The target is a flavin reductase from Paracoccaceae, possibly a single domain of it: MDGAKDFQMTSFLPGPGSERLLRDALGLFGTGVTVVTAQGPDGPVAITANSFSSVSLSPALVLWSVDLNSDRCPIFREAKFTAIHVMSHDQANLALRFAKNGNDFDAVDWTRSDTGVPLLNGCLSRFECETFADHPGGDHRILVSQVLRVTRSDMDPLLFAKGRFGRFVKND

The starting binder is a 63-residue miniprotein: MSEDYEDYEDVIEDIVDQVDPSDSDDEIEELVLDYFRQGNGDLPLNIAYRLSELIREVLEERR

The site combines a charged target helix carrying Arg20, Arg23 and Asp24 with a nonpolar surface around Leu96, Ala99, Phe160 and Phe165, bordered by Lys100 and Arg164. The binder approaches it with three helices and the loop between the second and third. Structures and effects on binding are computed, not measured. Each variant is compared with its parent, the best design up to that point, and every substitution is in the binder.

Following Tyr8 to Phe and Glu30 to Pro, the binder is predicted to bind less tightly. Tyr8, in the first helix, lies against target Leu96 and Phe165 and hydrogen bonds to the backbone of Gly163. Phe lacks the hydroxyl, while proline may disturb the second helix at a position with no steady contact. The variant has no reliable placement, and either change could be responsible.

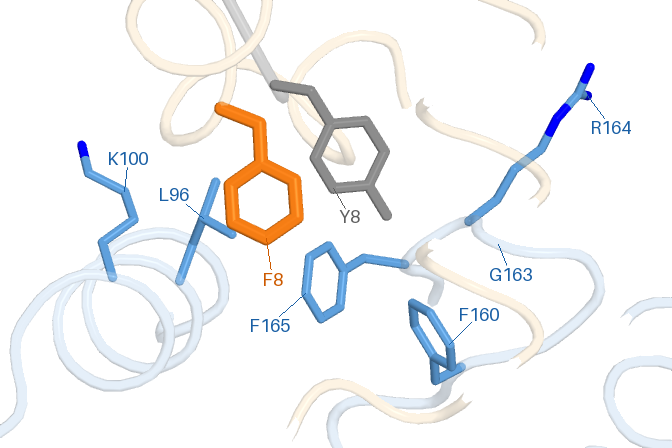
Tyr8 to Phe, overlaid on the parent's pose near target Leu96, Gly163 and Phe165, with the old side chain gray, the new one orange and target residues blue. Only one of the repeated predictions is pictured each time, with dashes for its possible hydrogen bonds; some don't hold up in repeat predictions, and the text doesn't count them.

Given Tyr8 to Ile and Arg50 to Gln, the model expects diminished binding. Gln removes a positive charge from the third helix beside target Arg164, which might seem helpful, but Ile gives up both the ring and the hydroxyl of Tyr8. The pose is too uncertain to separate these effects.

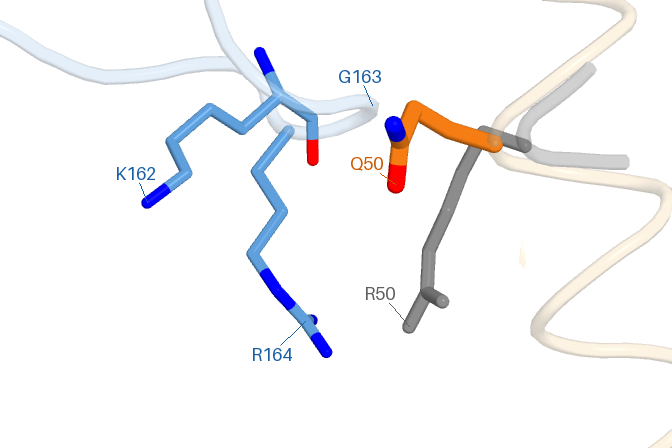
Arg50 to Gln beside target Lys162, Gly163 and Arg164.

The combination of Asp42 to Glu, Pro44 to Tyr and Ile47 to Glu is predicted to reduce affinity, and yields no dependable complex. All three sit in the third helix. Glu42 retains a negative charge where Asp42 lies near target Asp67, Tyr is much bulkier than the proline touching target Asn50 and Phe160, and Glu47 puts a charge where the parent offers Phe160 a nonpolar partner.

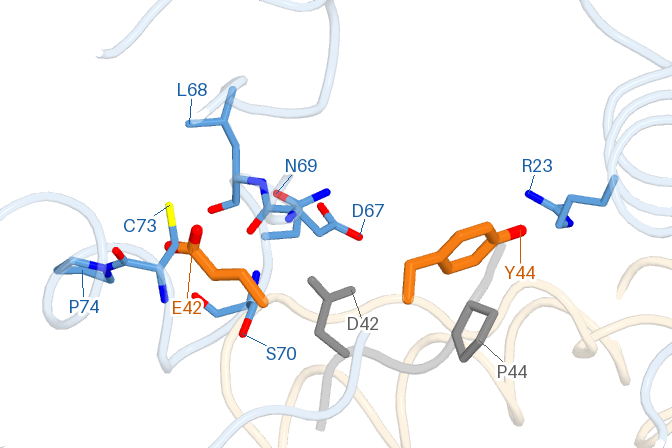
Asp42 to Glu and Pro44 to Tyr, overlaid on the parent's pose, with target Arg23, Asp67 and Asn69.

In the variant with Asp4 to Tyr and Val11 to Met, the modelled association is weaker than in the parent. Tyr cannot reproduce the salt bridge from Asp4 to target Arg164, and Met lengthens a side chain already resting against target Leu96 and Lys100. With the placement unresolved, both explanations remain tentative.

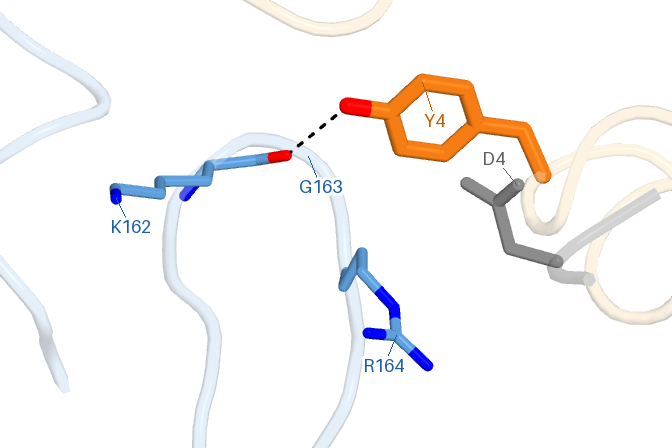
Asp4 to Tyr near target Lys162, Gly163 and Arg164.

After Asp23 to Ser and Ile47 to Met, the binder is expected to bind more tightly. Binder Ile47 touches target Phe160, whereas the longer, flexible Met also reaches Leu96 and Phe165. Loop position 23 has no steady contact in either form, so better nonpolar packing is the likelier explanation, though it is not isolated. Binder Arg37 loses its salt bridge to target Asp67. Both substitutions are carried forward.

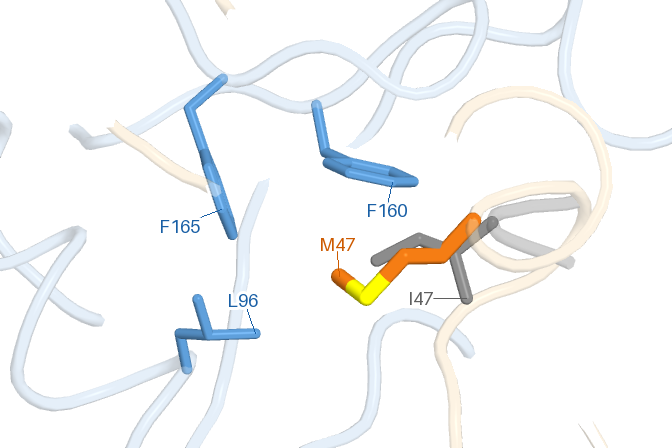
Ile47 to Met among target Leu96, Phe160 and Phe165.

With Phe36 to Tyr, Arg50 to Lys and Ser52 to Arg, the model expects poorer binding and finds no convincing pose. Phe36, in the second helix, contacts target Ala99 and Lys100, where an added hydroxyl may fit badly. Lys50 remains positive near target Arg164, and Arg52 replaces a hydrogen-bond partner of target Arg20 with a like charge.

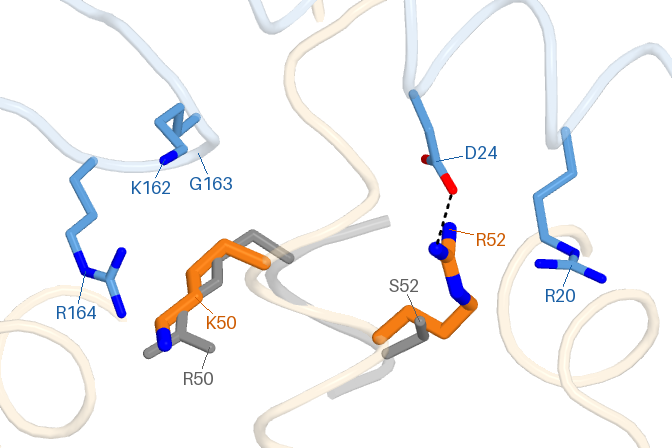
Arg50 to Lys and Ser52 to Arg near target Arg20, Asp24 and Arg164.

Together, Asp42 to Leu, Leu43 to Phe and Leu45 to Gly are predicted to enhance affinity greatly. The pose shifts. Leu43 has no steady contact, but Phe43 settles among target Val33, Thr48, Asn50, Ala99, Phe160 and Phe165. Leu42 meets target His140 and removes the like-charge pairing with Asp67. Gly45 gives up the contact with target Leu26 and only grazes Arg23.

Elsewhere, binder Tyr35 gains target Lys100 and Gln38 gains hydrogen bonds to Ser70 and Asp71, while binder Met47 loses Phe165 and Val11 and Tyr49 also shed contacts. Filling a largely nonpolar pocket with an aromatic ring plausibly drives the gain, although the three changes are not separated. This variant becomes the parent.

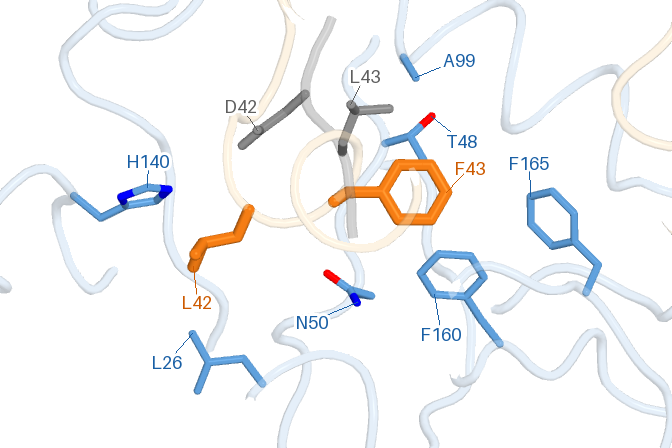
Asp42 to Leu and Leu43 to Phe, with the old binder overlaid on the new pose, near target Asn50, His140, Phe160 and Phe165.

In the Val16 to Leu and Tyr49 to Lys variant, computed binding is far weaker, with no reliable pose. Val16 has no steady target contact, and Tyr49, in the third helix, only brushes target Arg20 and Asp24. These contacts do not explain so large a loss.

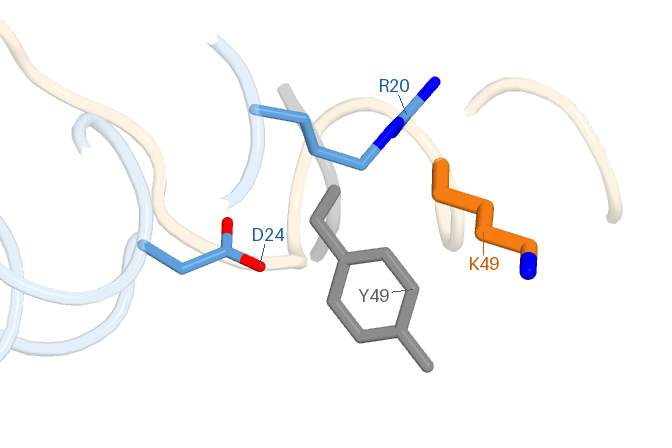
Tyr49 to Lys beside target Arg20 and Asp24.

Following Tyr35 to Glu and Leu42 to Val, the binder is predicted to bind much less tightly. Glu35 trades packing against target Lys100 for a salt bridge, and binder Asp14 forms another to the same lysine. The shorter Val42, however, scarcely reaches target His140, and binder Asn46 loses hydrogen bonds to target Asn50 and Gly163. The new charge pairs apparently cannot compensate for a looser fit.

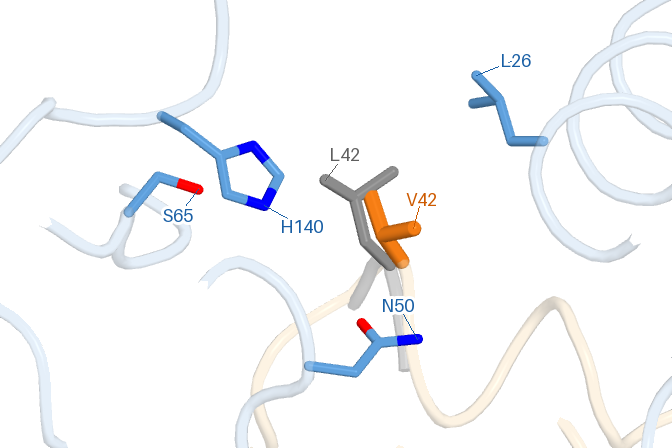
Leu42 to Val near target Leu26, Asn50, Ser65 and His140.

Given Leu33 to Tyr, Gln38 to Asp and Tyr49 to Lys, the model expects essentially unaltered binding. Tyr33 makes fuller contact with target Arg23, and binder Glu30 pairs with Arg20. In the loop, Asp38 keeps the hydrogen bonds of Gln38 and adds a salt bridge to target Arg72, but its charge lies near Asp71, which may offset the benefit. Lys49 only skims target Asp24. The parent is retained.

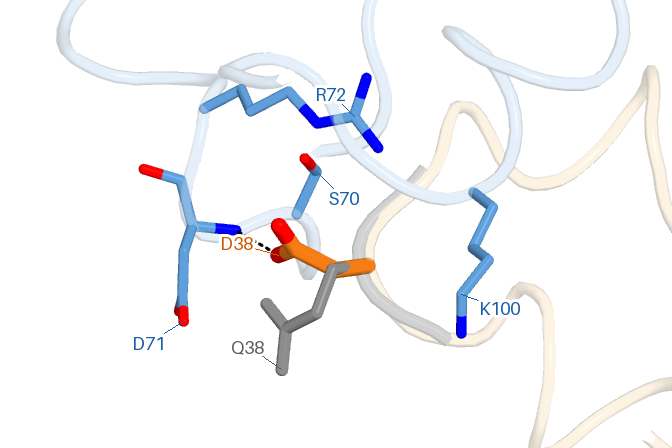
Gln38 to Asp beside target Ser70, Asp71 and Arg72.

The set of Glu9 to Lys, Tyr49 to Lys and Ser52 to Ala is predicted to reduce affinity sharply, leaving the complex poorly defined. Neither Glu9 nor Ser52 steadily contacts the target in the parent, and Lys49 is tolerated in the preceding variant. The contacts offer no clear cause.

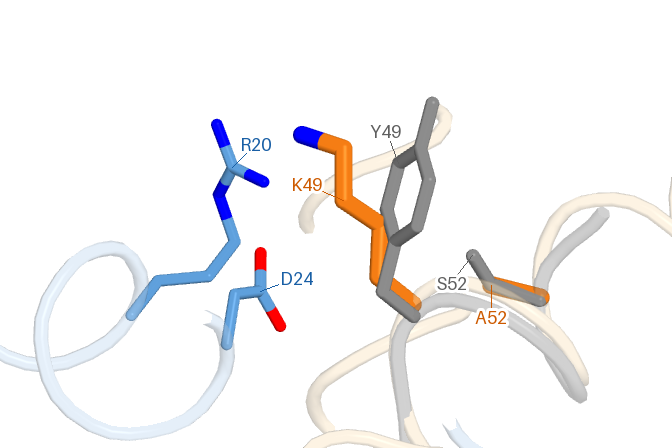
Tyr49 to Lys and Ser52 to Ala, overlaid on the parent's pose, near target Arg20 and Asp24.

In the variant with Asp4 to Lys, Tyr8 to Asn and Asn46 to Gln, modelled binding is weaker than in the parent. Lys4 loses target Arg164, although binder Glu6 takes over the salt bridge. The small Asn8 retains only slight contact with target Leu96 and Phe165 and loses the hydrogen bond to Gly163. Gln46 still bonds to target Asn50, but no longer to the backbone of Arg23 or Gly163. Each substitution sacrifices something, so the loss may be shared.

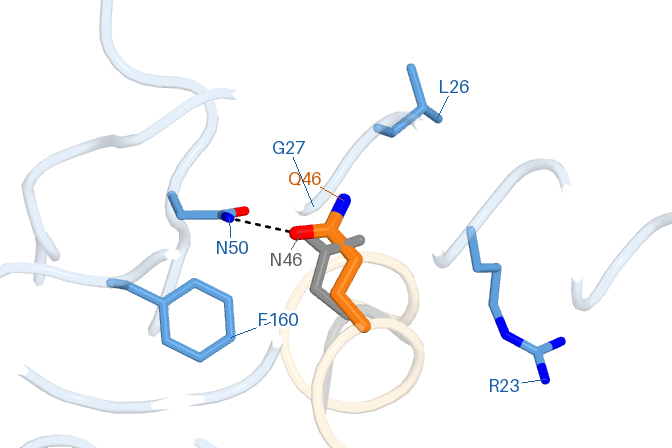
Asn46 to Gln among target Arg23, Gly27, Asn50 and Phe160.

After Asp26 to Glu, Gln38 to Asp and Tyr49 to Lys, the binder is expected to bind more tightly. Asp26, in the second helix, has no steady contact, while the longer Glu reaches target Arg20 and forms a salt bridge. Lys49 now pairs with target Asp24. Asp38 keeps backbone hydrogen bonds to target Ser70 and Arg72 but loses the bond to Asp71, and binder Gly39 gains one to Ser70.

The earlier variant with Asp38 and Lys49 carries Tyr33 instead of Glu26 and shows no predicted gain. This points toward Glu26, possibly acting with Lys49 to complement the charged target helix. All three substitutions pass into the new parent.

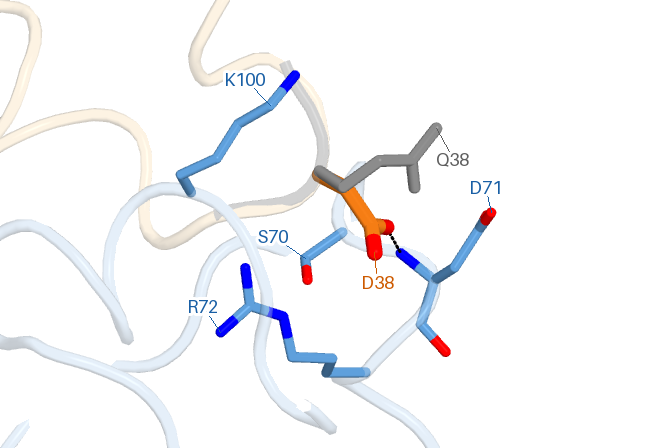
Gln38 to Asp with target Ser70, Asp71, Arg72 and Lys100.

With Asp4 to Ala and Phe43 to Tyr, the model expects greatly diminished binding and cannot place the binder with confidence. Ala removes the salt bridge to target Arg164. Tyr adds a hydroxyl to the ring enclosed by target Val33, Ala99, Phe160 and Phe165, where it may lack room or a polar partner.

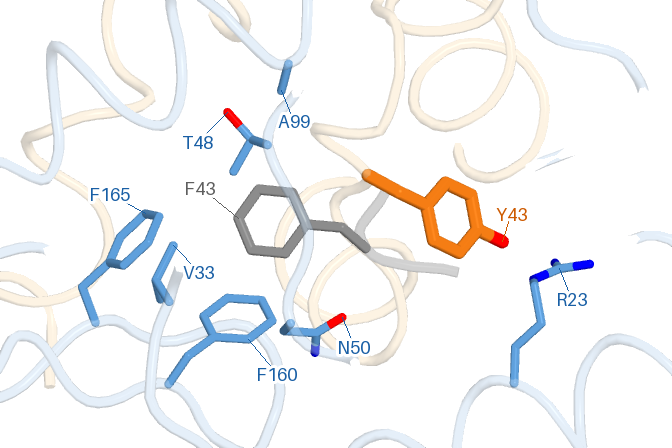
Phe43 to Tyr, overlaid on the parent's pose, among target Val33, Asn50, Phe160 and Phe165.

Glu29 to Arg with Leu42 to Met is predicted to lower affinity. Glu29, in the second helix, forms salt bridges with target Arg20 and Arg23. Arg29 gains one with Asp24 but forfeits those and brings a like charge near Arg20. Met42 contacts target Leu26 instead of His140, and binder Gly39 loses its bond to Ser70. The charge reversal is a plausible contributor.

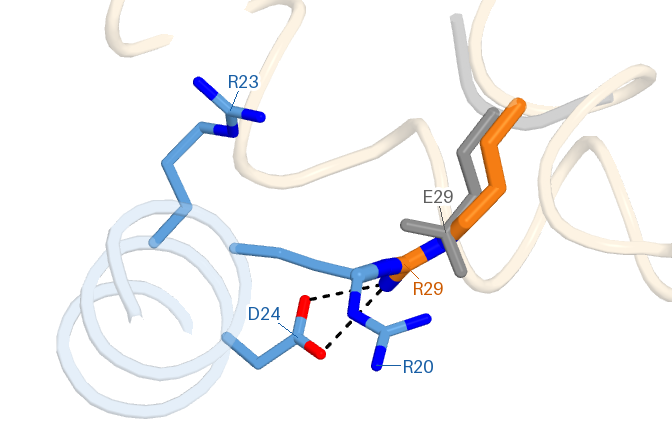
Glu29 to Arg facing target Arg20, Arg23 and Asp24.

In the variant with Asp7 to Ala, Phe36 to Tyr and Asn46 to Asp, computed binding is far weaker and the pose is uncertain. Ala shortens a side chain touching target Phe165, and Tyr36 again adds a hydroxyl near target Ala99 and Lys100. Asp46 cannot donate hydrogen bonds from its side chain as Asn does, which may upset the network with target Asn50 and the Arg23 backbone.

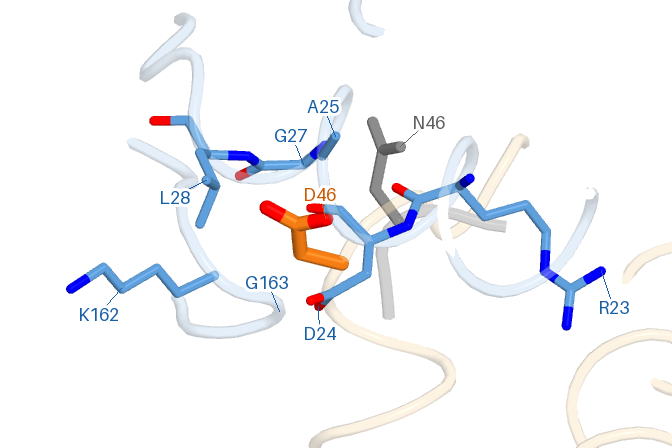
Asn46 to Asp, overlaid on the parent's pose, near target Arg23, Asp24, Gly27 and Gly163.

Following Phe43 to Ile and Lys49 to Tyr, the binder is predicted to bind much less tightly. Ile43 keeps target Asn50 and Phe160 and picks up Ala49, but loses Val33, Thr48, Ala99 and Phe165. Tyr49 exchanges the salt bridge to target Asp24 for contact with Arg20. Since Tyr49 is present in earlier parents, the underfilled pocket is the likelier main cause, despite new bonds to target Lys100.

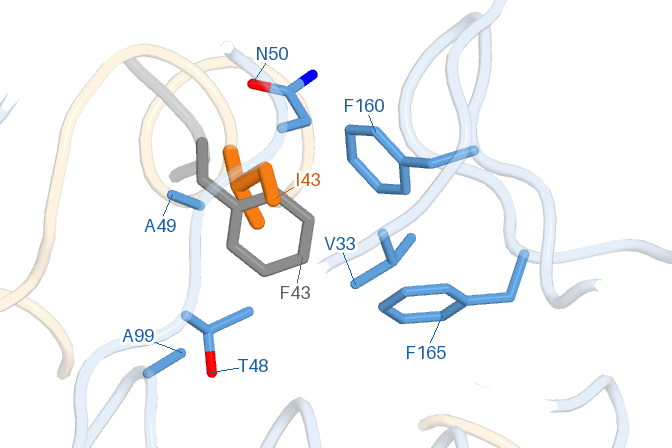
Phe43 to Ile among target Val33, Ala49, Asn50, Phe160 and Phe165.

Given Leu42 to Met, Phe43 to Asn and Asn46 to Ala, the model expects severely diminished binding, with no trustworthy pose. Met replaces the leucine that meets target His140, the small polar Asn is poorly suited to the pocket around position 43, and Ala removes the side-chain hydrogen bonds of Asn46. Their separate effects are unknown.

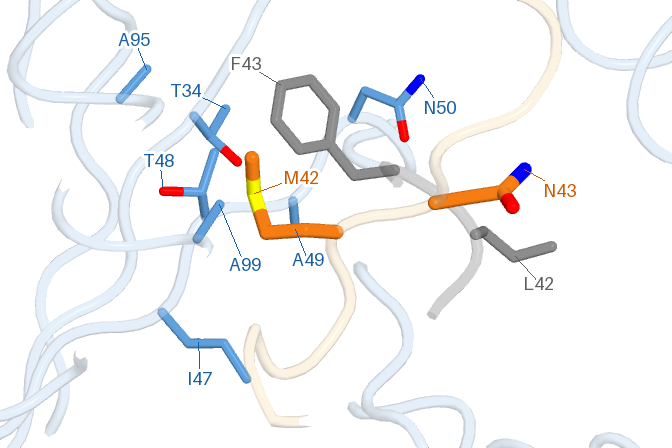
Phe43 to Asn and Leu42 to Met, overlaid on the parent's pose, near target Thr48, Asn50 and Ala99.

The best design overall carries Ser23, Glu26, Asp38, Leu42, Phe43, Gly45, Met47 and Lys49. It has a confidently modelled interface and is predicted to bind far better than the starting binder.

Its sequence is: MSEDYEDYEDVIEDIVDQVDPSSSDEEIEELVLDYFRDGNGLFPGNMAKRLSELIREVLEERR

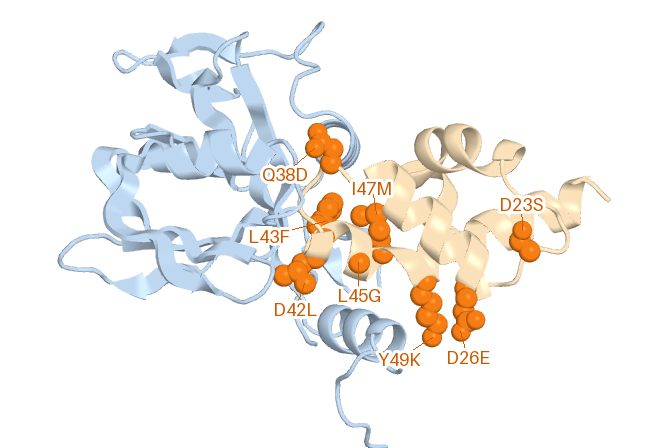
The final complex, with the target pale blue, the binder pale orange and side chains that differ from the start shown as orange spheres.

The predictions favor a binder whose third helix fills the nonpolar center of the site: Phe43 in the pocket lined by target Val33, Ala99, Phe160 and Phe165, Leu42 against His140, and Met47 against Leu96 and Phe160. Binder Asn46 supplies a compact amide for hydrogen bonding to target Asn50 and nearby backbone. Around this center, the predictions favor aromatic binder residues, with Tyr8 at target Leu96, Gly163 and Phe165, and Tyr35 and Phe36 at Lys100. Binder loop residues 38 to 41 add hydrogen bonds along the target segment from Ser65 to Arg72.

At the edges, the favored charges are complementary: binder Asp4 facing target Arg164, Glu26 facing Arg20, Glu29 facing Arg20 and Arg23, and Lys49 facing Asp24. The predictions disfavor smaller or more polar residues at binder position 43, replacement of Tyr8, Leu42 or Asn46, a hydroxyl on Phe36, and loss of the acids at positions 4 and 29. Because every variant combines substitutions, these preferences are inferences, and they suggest that added salt bridges do not make up for lost packing at the center.